Redesigning a minibinder for a bacterial (2Fe-2S)-binding protein

The target was a bacterial (2Fe-2S)-binding protein, or possibly one domain of it: MPKVTVLPEHKVYEVAAGDSVLNAVEAVNGELPFGCHHGTCSTCMTRVVSGMENLDPPNEQEKSTLSDFDAEPDQRLMCQAVIRGDITVDYS

The starting design was a helical minibinder of 80 residues: SSAIEDFVEEVKKELSKNPEKAFRMMRNFIKRLLKRKKVSGKLKKVLKKLKEILEEFKKNNPDNEEVDELIDLIDYILRR

Modelled complex:
Amino acid sequence: MPKVTVLPEHKVYEVAAGDSVLNAVEAVNGELPFGCHHGTCSTCMTRVVSGMENLDPPNEQEKSTLSDFDAEPDQRLMCQAVIRGDITVDYS
Amino acid sequence: SSAIEDFVEEVKKELSKNPEKAFRMMRNFIKRLLKRKKVSGKLKKVLKKLKEILEEFKKNNPDNEEVDELIDLIDYILRR
Repeated sequence: MPKVTVLPEHKVYEVAAGDSVLNAVEAVNGELPFGCHHGTCSTCMTRVVSGMENLDPPNEQEKSTLSDFDAEPDQRLMCQAVIRGDITVDYS
Repeated sequence: SSAIEDFVEEVKKELSKNPEKAFRMMRNFIKRLLKRKKVSGKLKKVLKKLKEILEEFKKNNPDNEEVDELIDLIDYILRR
């Protein structure tokens, strides 16, 4: 099962693949410091420290939102990014 | 743009339903912008809209310290 490591708290969640990072963590009663569940805002934008290759590439909608909010190359929307393997993310 | 408008709309909606979530959404956005040397004009417009929302909220919630903190942070970003 994929592992999501959340910094700065160093919390580790074992999650099912194939859903968004946000949904997968919530399914195991984990909590991420997100303000949004809808994928239409930048609040779930988080820095991927490692494991970017274990997320599906962003679709055109996610790319558009990332561009609108001037995202850096290592930032993804946790409510959109589909998890396939281990990742580490940082909200600080 | 449409994502920016959706963000502002969601903040308005959450502020009436769940102020703590709305404050978290705004604080996360502001913190990301604090780390940048430059903030684009379109994101500055978002900050101004958030300030308007916070000022309106303050009229009915004058003792809320987080509102004052967020307004101060927005003003700091817009001034530099």

The site on the target took in a cysteine-bearing loop from Pro33 to Thr43, the nearby Met45, a helical stretch from Gln61 to Phe69, the acidic loop after it, and the end of the chain. The binder faced it with its first two helices, the loop after the second, and the start of the third. Every structure and outcome described here was computed, and none was measured in an experiment. Each variant was made from the best design so far and compared with it.

The first variant combined S2N, D6K and L43N, and scored below the starting design. In the binder's third helix, Leu43 had rested against the target's Phe69 and Asp70, whereas asparagine only hydrogen-bonded to Asp70. Giving up nonpolar contact with the ring may have been costly, though the mutations were not tested separately. In the first helix, Asn2 still only grazed the target's Asp68, and Lys6 still met its Thr40.

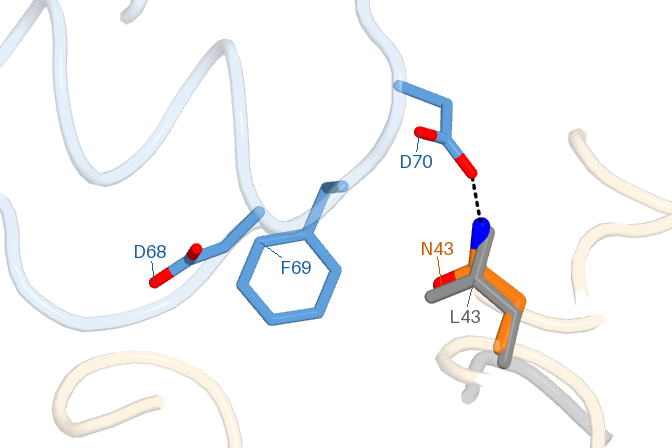
L43N beside the target's Asp68, Phe69 and Asp70, with the old side chain in gray, the new one in orange and target residues in blue. Throughout, dashed lines are the polar contacts of just the one model drawn; the text follows the consensus of the predictions, so the two can differ.

N28E with R36K was expected to enhance affinity. In the binder's second helix, Asn28 had hardly reached the target's Thr43, and the longer glutamate settled against it. In the following loop, Lys36 gave up the arginine's hydrogen bond to the target's Phe69 backbone, kept the one to the Asp70 backbone, and moved its salt bridge from Asp70 to Glu72. Either mutation could have supplied the gain, and both were carried forward.

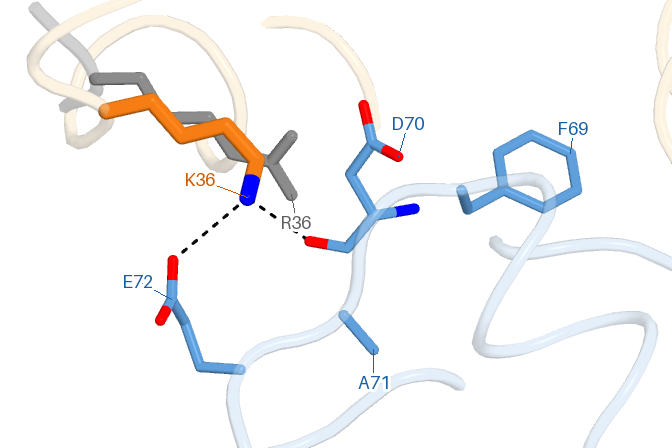
R36K near the target's Phe69, Asp70, Ala71 and Glu72.

The calculation disfavored the next variant, E10D, E28K and F29M. The binder's shorter Asp10 touched the target's Thr40 instead of Cys36. Lys28 reached the target's Phe34 and the Thr43 backbone, and Met29 replaced the aromatic ring against its Phe69. Some polar contacts formed elsewhere, but the binder's Lys21 let go of the target's Gly35, and Arg32 lost its bond to the Ser42 backbone, suggesting a poorer fit along that loop.

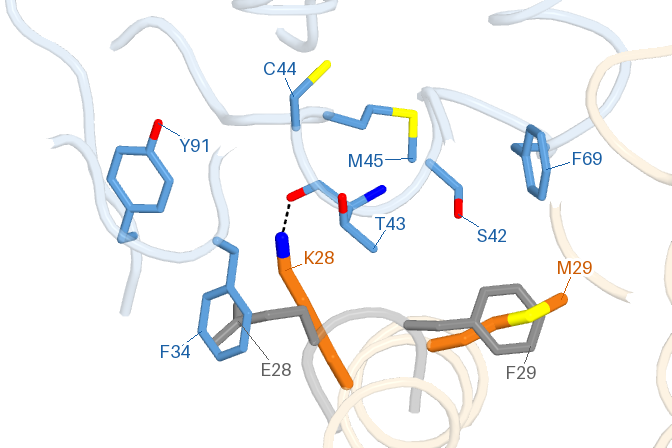
E28K and F29M with target residues including Phe34, Thr43 and Phe69.

D6E, F7I and K36S together scored far below the best design so far. The complex could not be modelled reliably, so the new contacts were unknown. The original residues had met the target's Thr40, Phe69 and the Asp70 and Glu72 pair, respectively. A short, neutral serine could not have kept the salt bridge, which may have been part of the trouble.

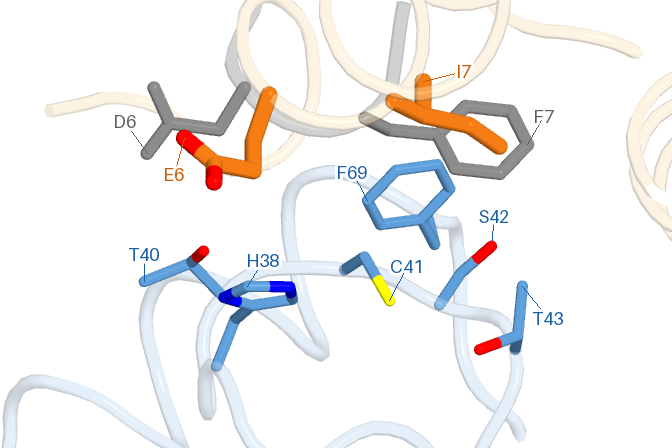
F7I and D6E with target residues including Thr40, Cys41 and Phe69.

F29S, on its own, was expected to reduce affinity. The binder's Phe29, in the second helix, had lain against the target's Phe69, while serine merely brushed the target's Ser42. The binder's Lys21 also stopped leaning on the target's Gly35. The likely explanation was that a small polar side chain could not replace the nonpolar surface shared by the two rings.

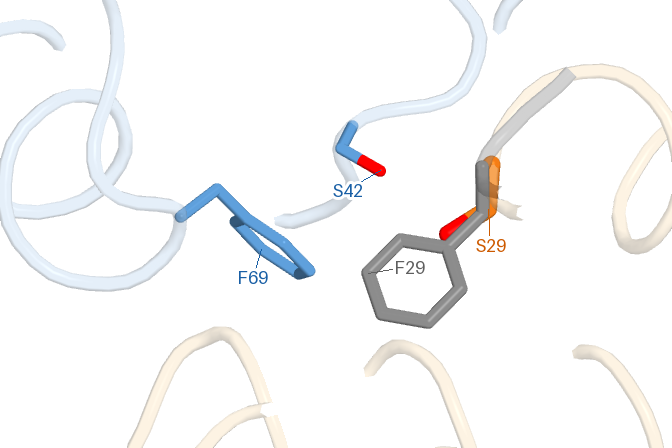
F29S beside the target's Ser42 and Phe69.

A3N, also a single mutation, was favored by the calculation. Near the start of the binder's first helix, Ala3 had touched the target's Thr65 and Asp68. Asparagine kept those contacts and added hydrogen bonds to the target's Gln61, Ser64 and Asp68. Its compact amide can both donate and accept hydrogen bonds, which probably suited this polar face of the target helix. Asn3 became part of the best design so far.

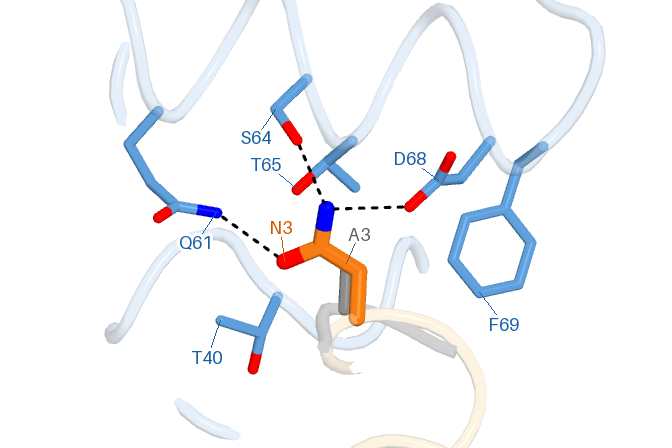
A3N among target residues including Gln61, Ser64, Thr65 and Asp68.

The pairing of E10L and M25L lowered the predicted affinity. The binder's Leu10 lay against the target's Cys41 in place of Cys36. In the second helix, Met25 had spanned the target's Gly35 and Thr43, but the branched leucine reached only Thr43. The binder's Lys31 also lost a hydrogen bond to the target's Tyr91 backbone. Methionine's length and flexibility may have fitted the loop better.

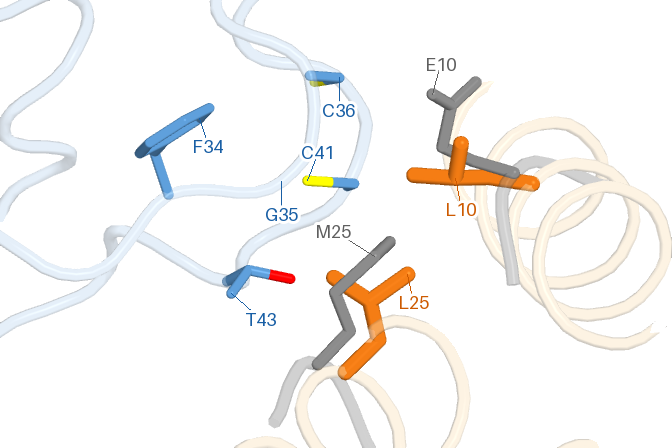
M25L and E10L against the target's Phe34, Gly35, Cys36, Cys41 and Thr43.

A variant with R32E and K42R scored below the best design so far. In the binder's third helix, Arg42 reproduced the lysine's contacts with the target's Ser67, Asp68 and Asp70, so suspicion fell on position 32 in the second helix. Arg32 had hydrogen-bonded to the side chain and backbone of the target's Ser42 and lain against Met45. Glutamate turned instead to the target's Arg47 and Gln75. Although this made a salt bridge, the binder's Lys35 now sat near the like charge of Arg47, and its Lys21 left the target loop.

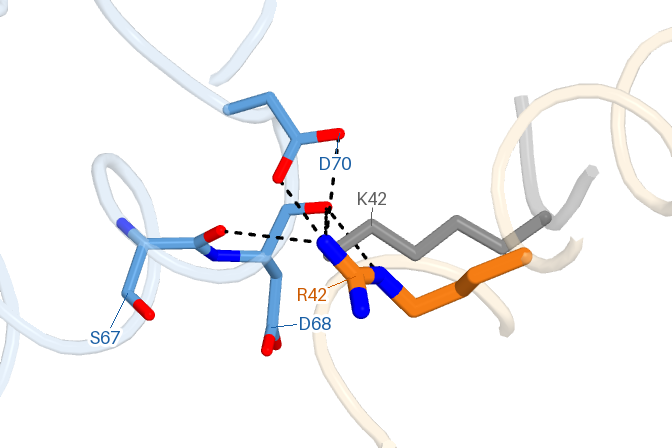
K42R beside the target's Ser67, Asp68 and Asp70.

Combining F7L, K21F and K31I was expected to reduce affinity sharply. The binder's Leu7 still met the target's Cys41 and Phe69. In the second helix, Phe21 stayed against the target's Phe34 and Gly35 but lacked the lysine's hydrogen bond to the Gly35 backbone, and Ile31 had no lasting contact to replace the bond to Tyr91. Both lysines had apparently been useful as donors to backbone oxygens, a job that hydrocarbon side chains cannot do.

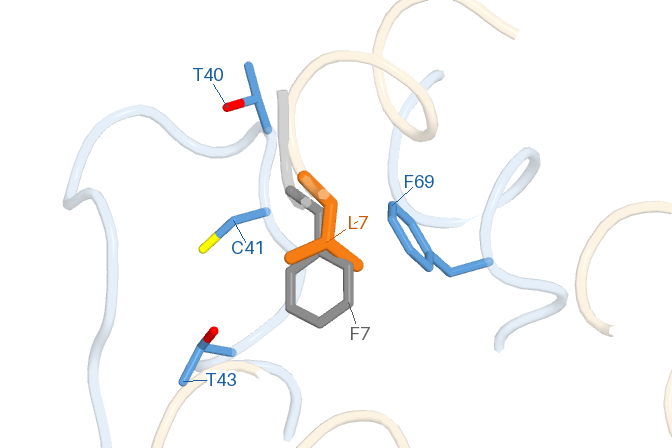
F7L with the target's Thr40, Cys41, Thr43 and Phe69.

The calculation strongly disfavored S1K, N3R and K21L. The binder's Ser1 had hydrogen-bonded to the target's Asp68, but lysine found no stable partner despite its complementary charge. Arg3 bonded to the target's Thr65 and, through a backbone contact, to Asp68, while missing Gln61 and Ser64. Leu21 touched the target's Gly35 but lost Phe34 and the backbone hydrogen bond. With several polar contacts gone at once, no one mutation could be blamed.

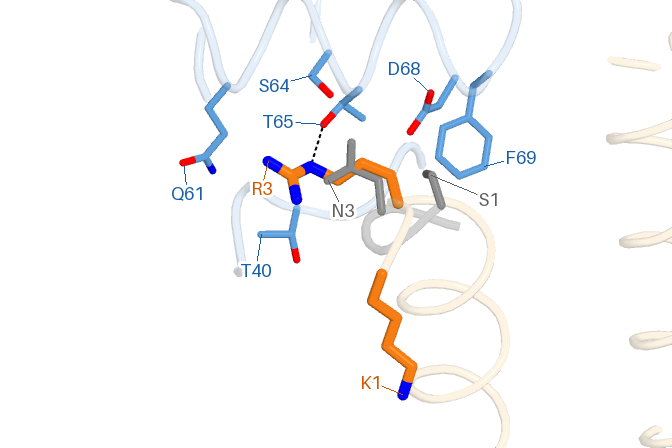
N3R and S1K near target residues including Gln61, Ser64, Thr65 and Asp68.

K21V together with R32S scored below the best design so far. Neither short side chain stayed in touch with the target, so the contacts with its Phe34, Gly35, Ser42 and Met45 from these positions disappeared. The binder's Arg24 moved against the target's Phe34, evidently without making up the difference. Both positions seemed to need reach.

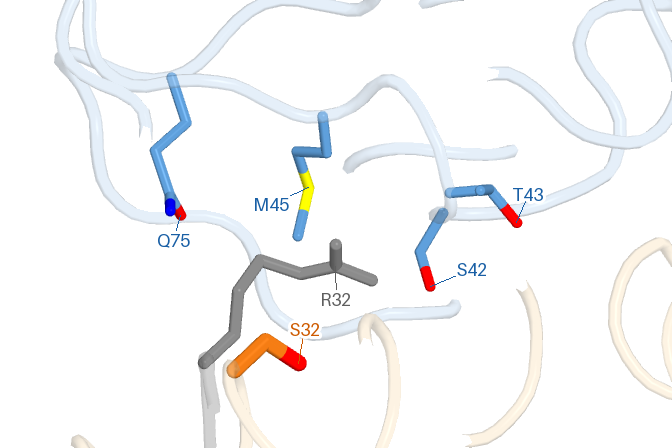
R32S with the target's Ser42, Thr43, Met45 and Gln75.

The lone mutation K31Y was disfavored by the calculation. The binder's Lys31 had hydrogen-bonded to the backbone of the target's Tyr91, and tyrosine made no persistent contact. The binder's Asp6 also drifted off the target's Thr40. Tyrosine can donate a hydrogen bond, but its rigid ring probably could not place the donor where the flexible lysine had.

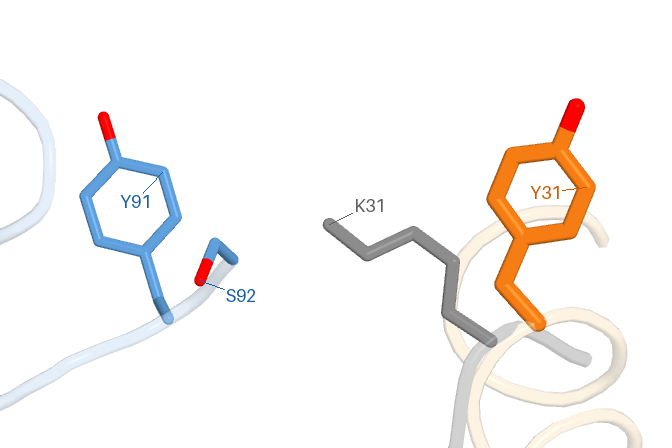
K31Y near the target's Tyr91 and Ser92.

With N3H, F29Y and K31E, the expected affinity fell steeply. No trustworthy binding arrangement emerged, leaving only the old contacts to reason from. The mutations disturbed the hydrogen bonds to the target helix, added a hydroxyl to the ring that had met the target's Phe69, and replaced the donor to its Tyr91 backbone with an acid. Any of these could have contributed.

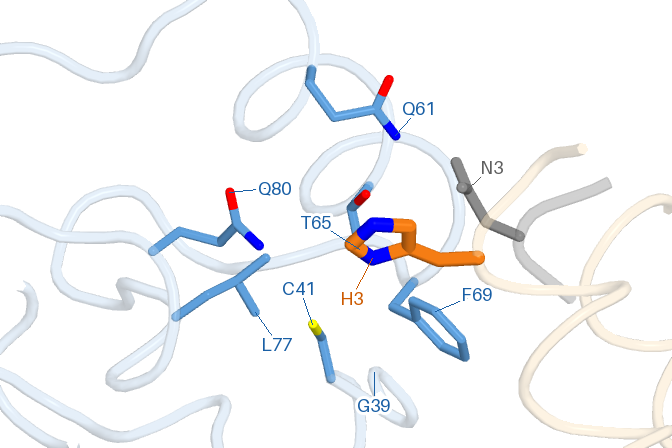
N3H among target residues including Gln61, Thr65 and Phe69.

S1A, N3L and K36E likewise scored far below the best design so far, and the binder's placement was again uncertain. Alanine and leucine removed the side chains that had hydrogen-bonded to the target's Asp68 and its neighbors. Glu36 put a negative charge where lysine had faced the target's Asp70 and Glu72, so repulsion was a plausible further cost.

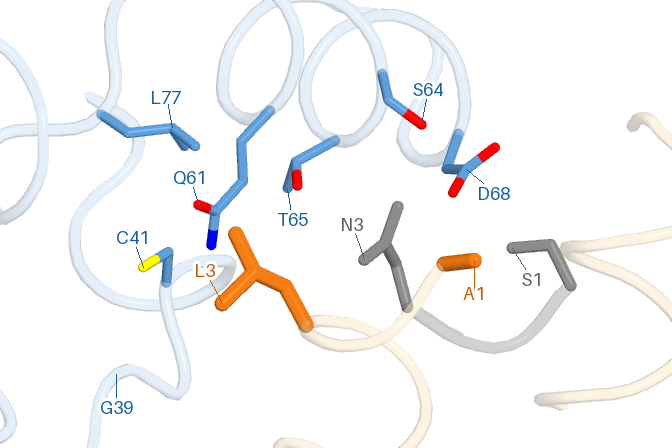
N3L and S1A near target residues including Gln61, Ser64, Thr65 and Asp68.

I4V plus M25L was expected to reduce affinity. The binder's smaller Val4 still met the target's Asp68 and Phe69, while Leu25 again kept the target's Thr43 and lost Gly35. The binder's Lys42 gained a salt bridge with Asp68, but its Asp6, Phe7 and Lys21 each lost contact with part of the target loop. Leucine at position 25 had now fallen short twice, though never as the only mutation.

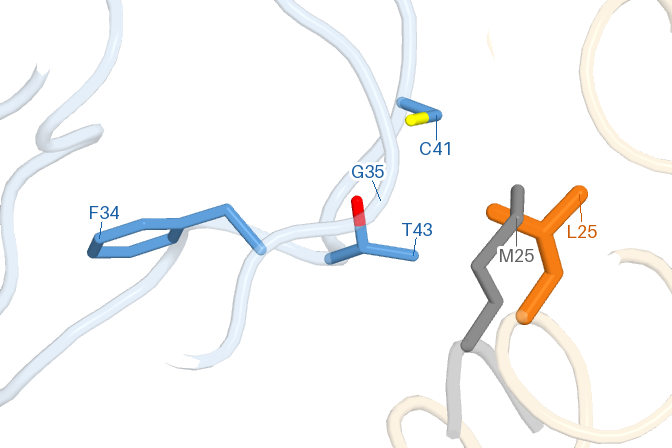
M25L beside the target's Phe34, Gly35, Cys41 and Thr43.

The calculation also disfavored F7L, E28S and R32K. The binder's Leu7 retained the same partners as phenylalanine. Ser28 exchanged the glutamate's contact with the target's Pro33 and Thr43 for a hydrogen bond to the Thr43 backbone. Lys32 engaged the target's Met45 but abandoned Ser42, and the binder's Lys31 lost its bond to the target's Tyr91. Positive charge alone seemed insufficient at position 32, where arginine's branched head could bond to both parts of Ser42.

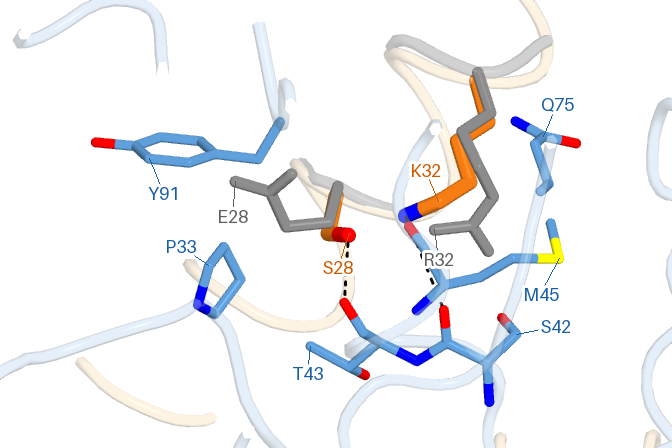
R32K and E28S with target residues including Pro33, Ser42, Thr43 and Met45.

A variant carrying F7M, R24M and N60Q scored above the best design so far. The binder's Met7 kept the contacts with the target's Cys41 and Phe69. In the second helix, Arg24 had had no consistent partner, whereas Met24 lay against the target's Thr43. Position 60, in the third helix, made no regular contact before or after. The added nonpolar contact was a reasonable explanation, but it was not isolated, and all three mutations were kept.

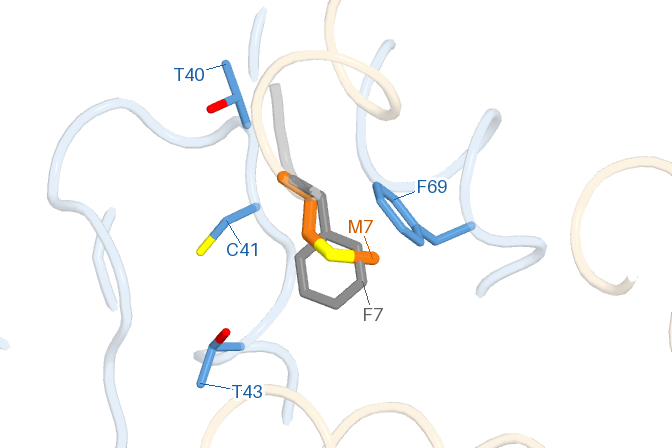
F7M with the target's Thr40, Cys41, Thr43 and Phe69.

N3Y, I4M and R32Q brought a large drop in expected affinity. The calculation did not settle on a dependable complex. By now the binder's Asn3 hydrogen-bonded to the target's Thr65 as well as Gln61, Ser64 and Asp68, and tyrosine may have been too bulky for that spot. The variant also altered the contact from position 4 to the target's Phe69 and removed the arginine that had held its Ser42.

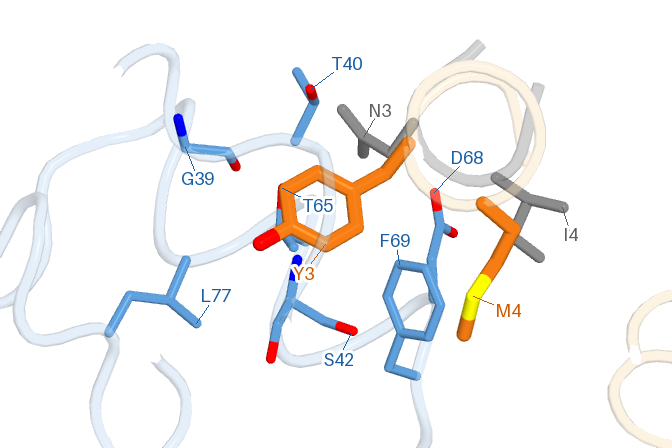
N3Y and I4M, laid onto the earlier design's pose, near target residues including Thr65, Asp68 and Phe69.

N3L with K31A was strongly disfavored by the calculation. The binder shifted on the target, with Leu3 lying against the target's Cys41, Gln61, Thr65 and Gln80 and keeping only a backbone hydrogen bond to Thr65. Ala31 no longer reached the target's Tyr91. The binder's Ser2 took over from Ser1 at the target's Asp68, and Met7 came away from the target's Cys41 and Phe69. This suggested that the lost polar contacts had helped hold the binder in register.

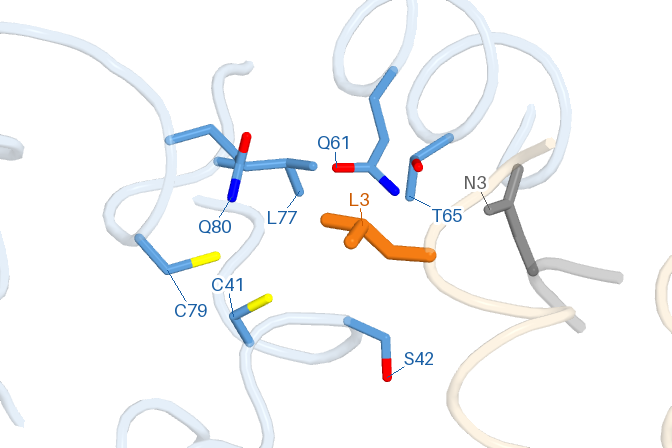
N3L among target residues including Cys41, Gln61, Thr65 and Gln80.

The best design overall carried A3N, F7M, R24M, N28E, R36K and N60Q. It scored far above the starting design, and its interface was predicted with confidence: SSNIEDMVEEVKKELSKNPEKAFMMMREFIKRLLKKKKVSGKLKKVLKKLKEILEEFKKQNPDNEEVDELIDLIDYILRR

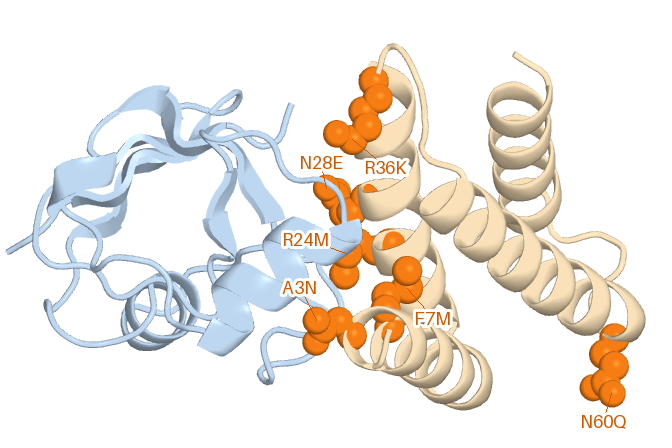
The final complex, with the target in pale blue, the binder in pale orange and the side chains that differ from the start as orange spheres.

Taken together, the predictions favored a nonpolar center surrounded by well-placed hydrogen bonds. The binder's Ile4, Met7, Phe29 and Leu43 gathered around the target's Phe69, while its Met24, Met25 and Glu28 covered the target's Thr43. At the edges, the preference was for a compact amide at binder position 3 against the target's polar helix, arginine at 32 for its Ser42, and lysines at 21 and 31 for the Gly35 and Tyr91 backbones. The binder's Lys36 and Lys42 supplied positive charge opposite the target's Asp70 and Glu72.

The clearest evidence, from single mutations, favored asparagine over alanine at position 3 and argued against serine at 29 or tyrosine at 31. Less directly, the predictions advised against bulky or greasy residues at 3, nonpolar replacements for the lysines at 21 and 31, leucine at 25, replacing Arg32, and removing the positive charge at 36.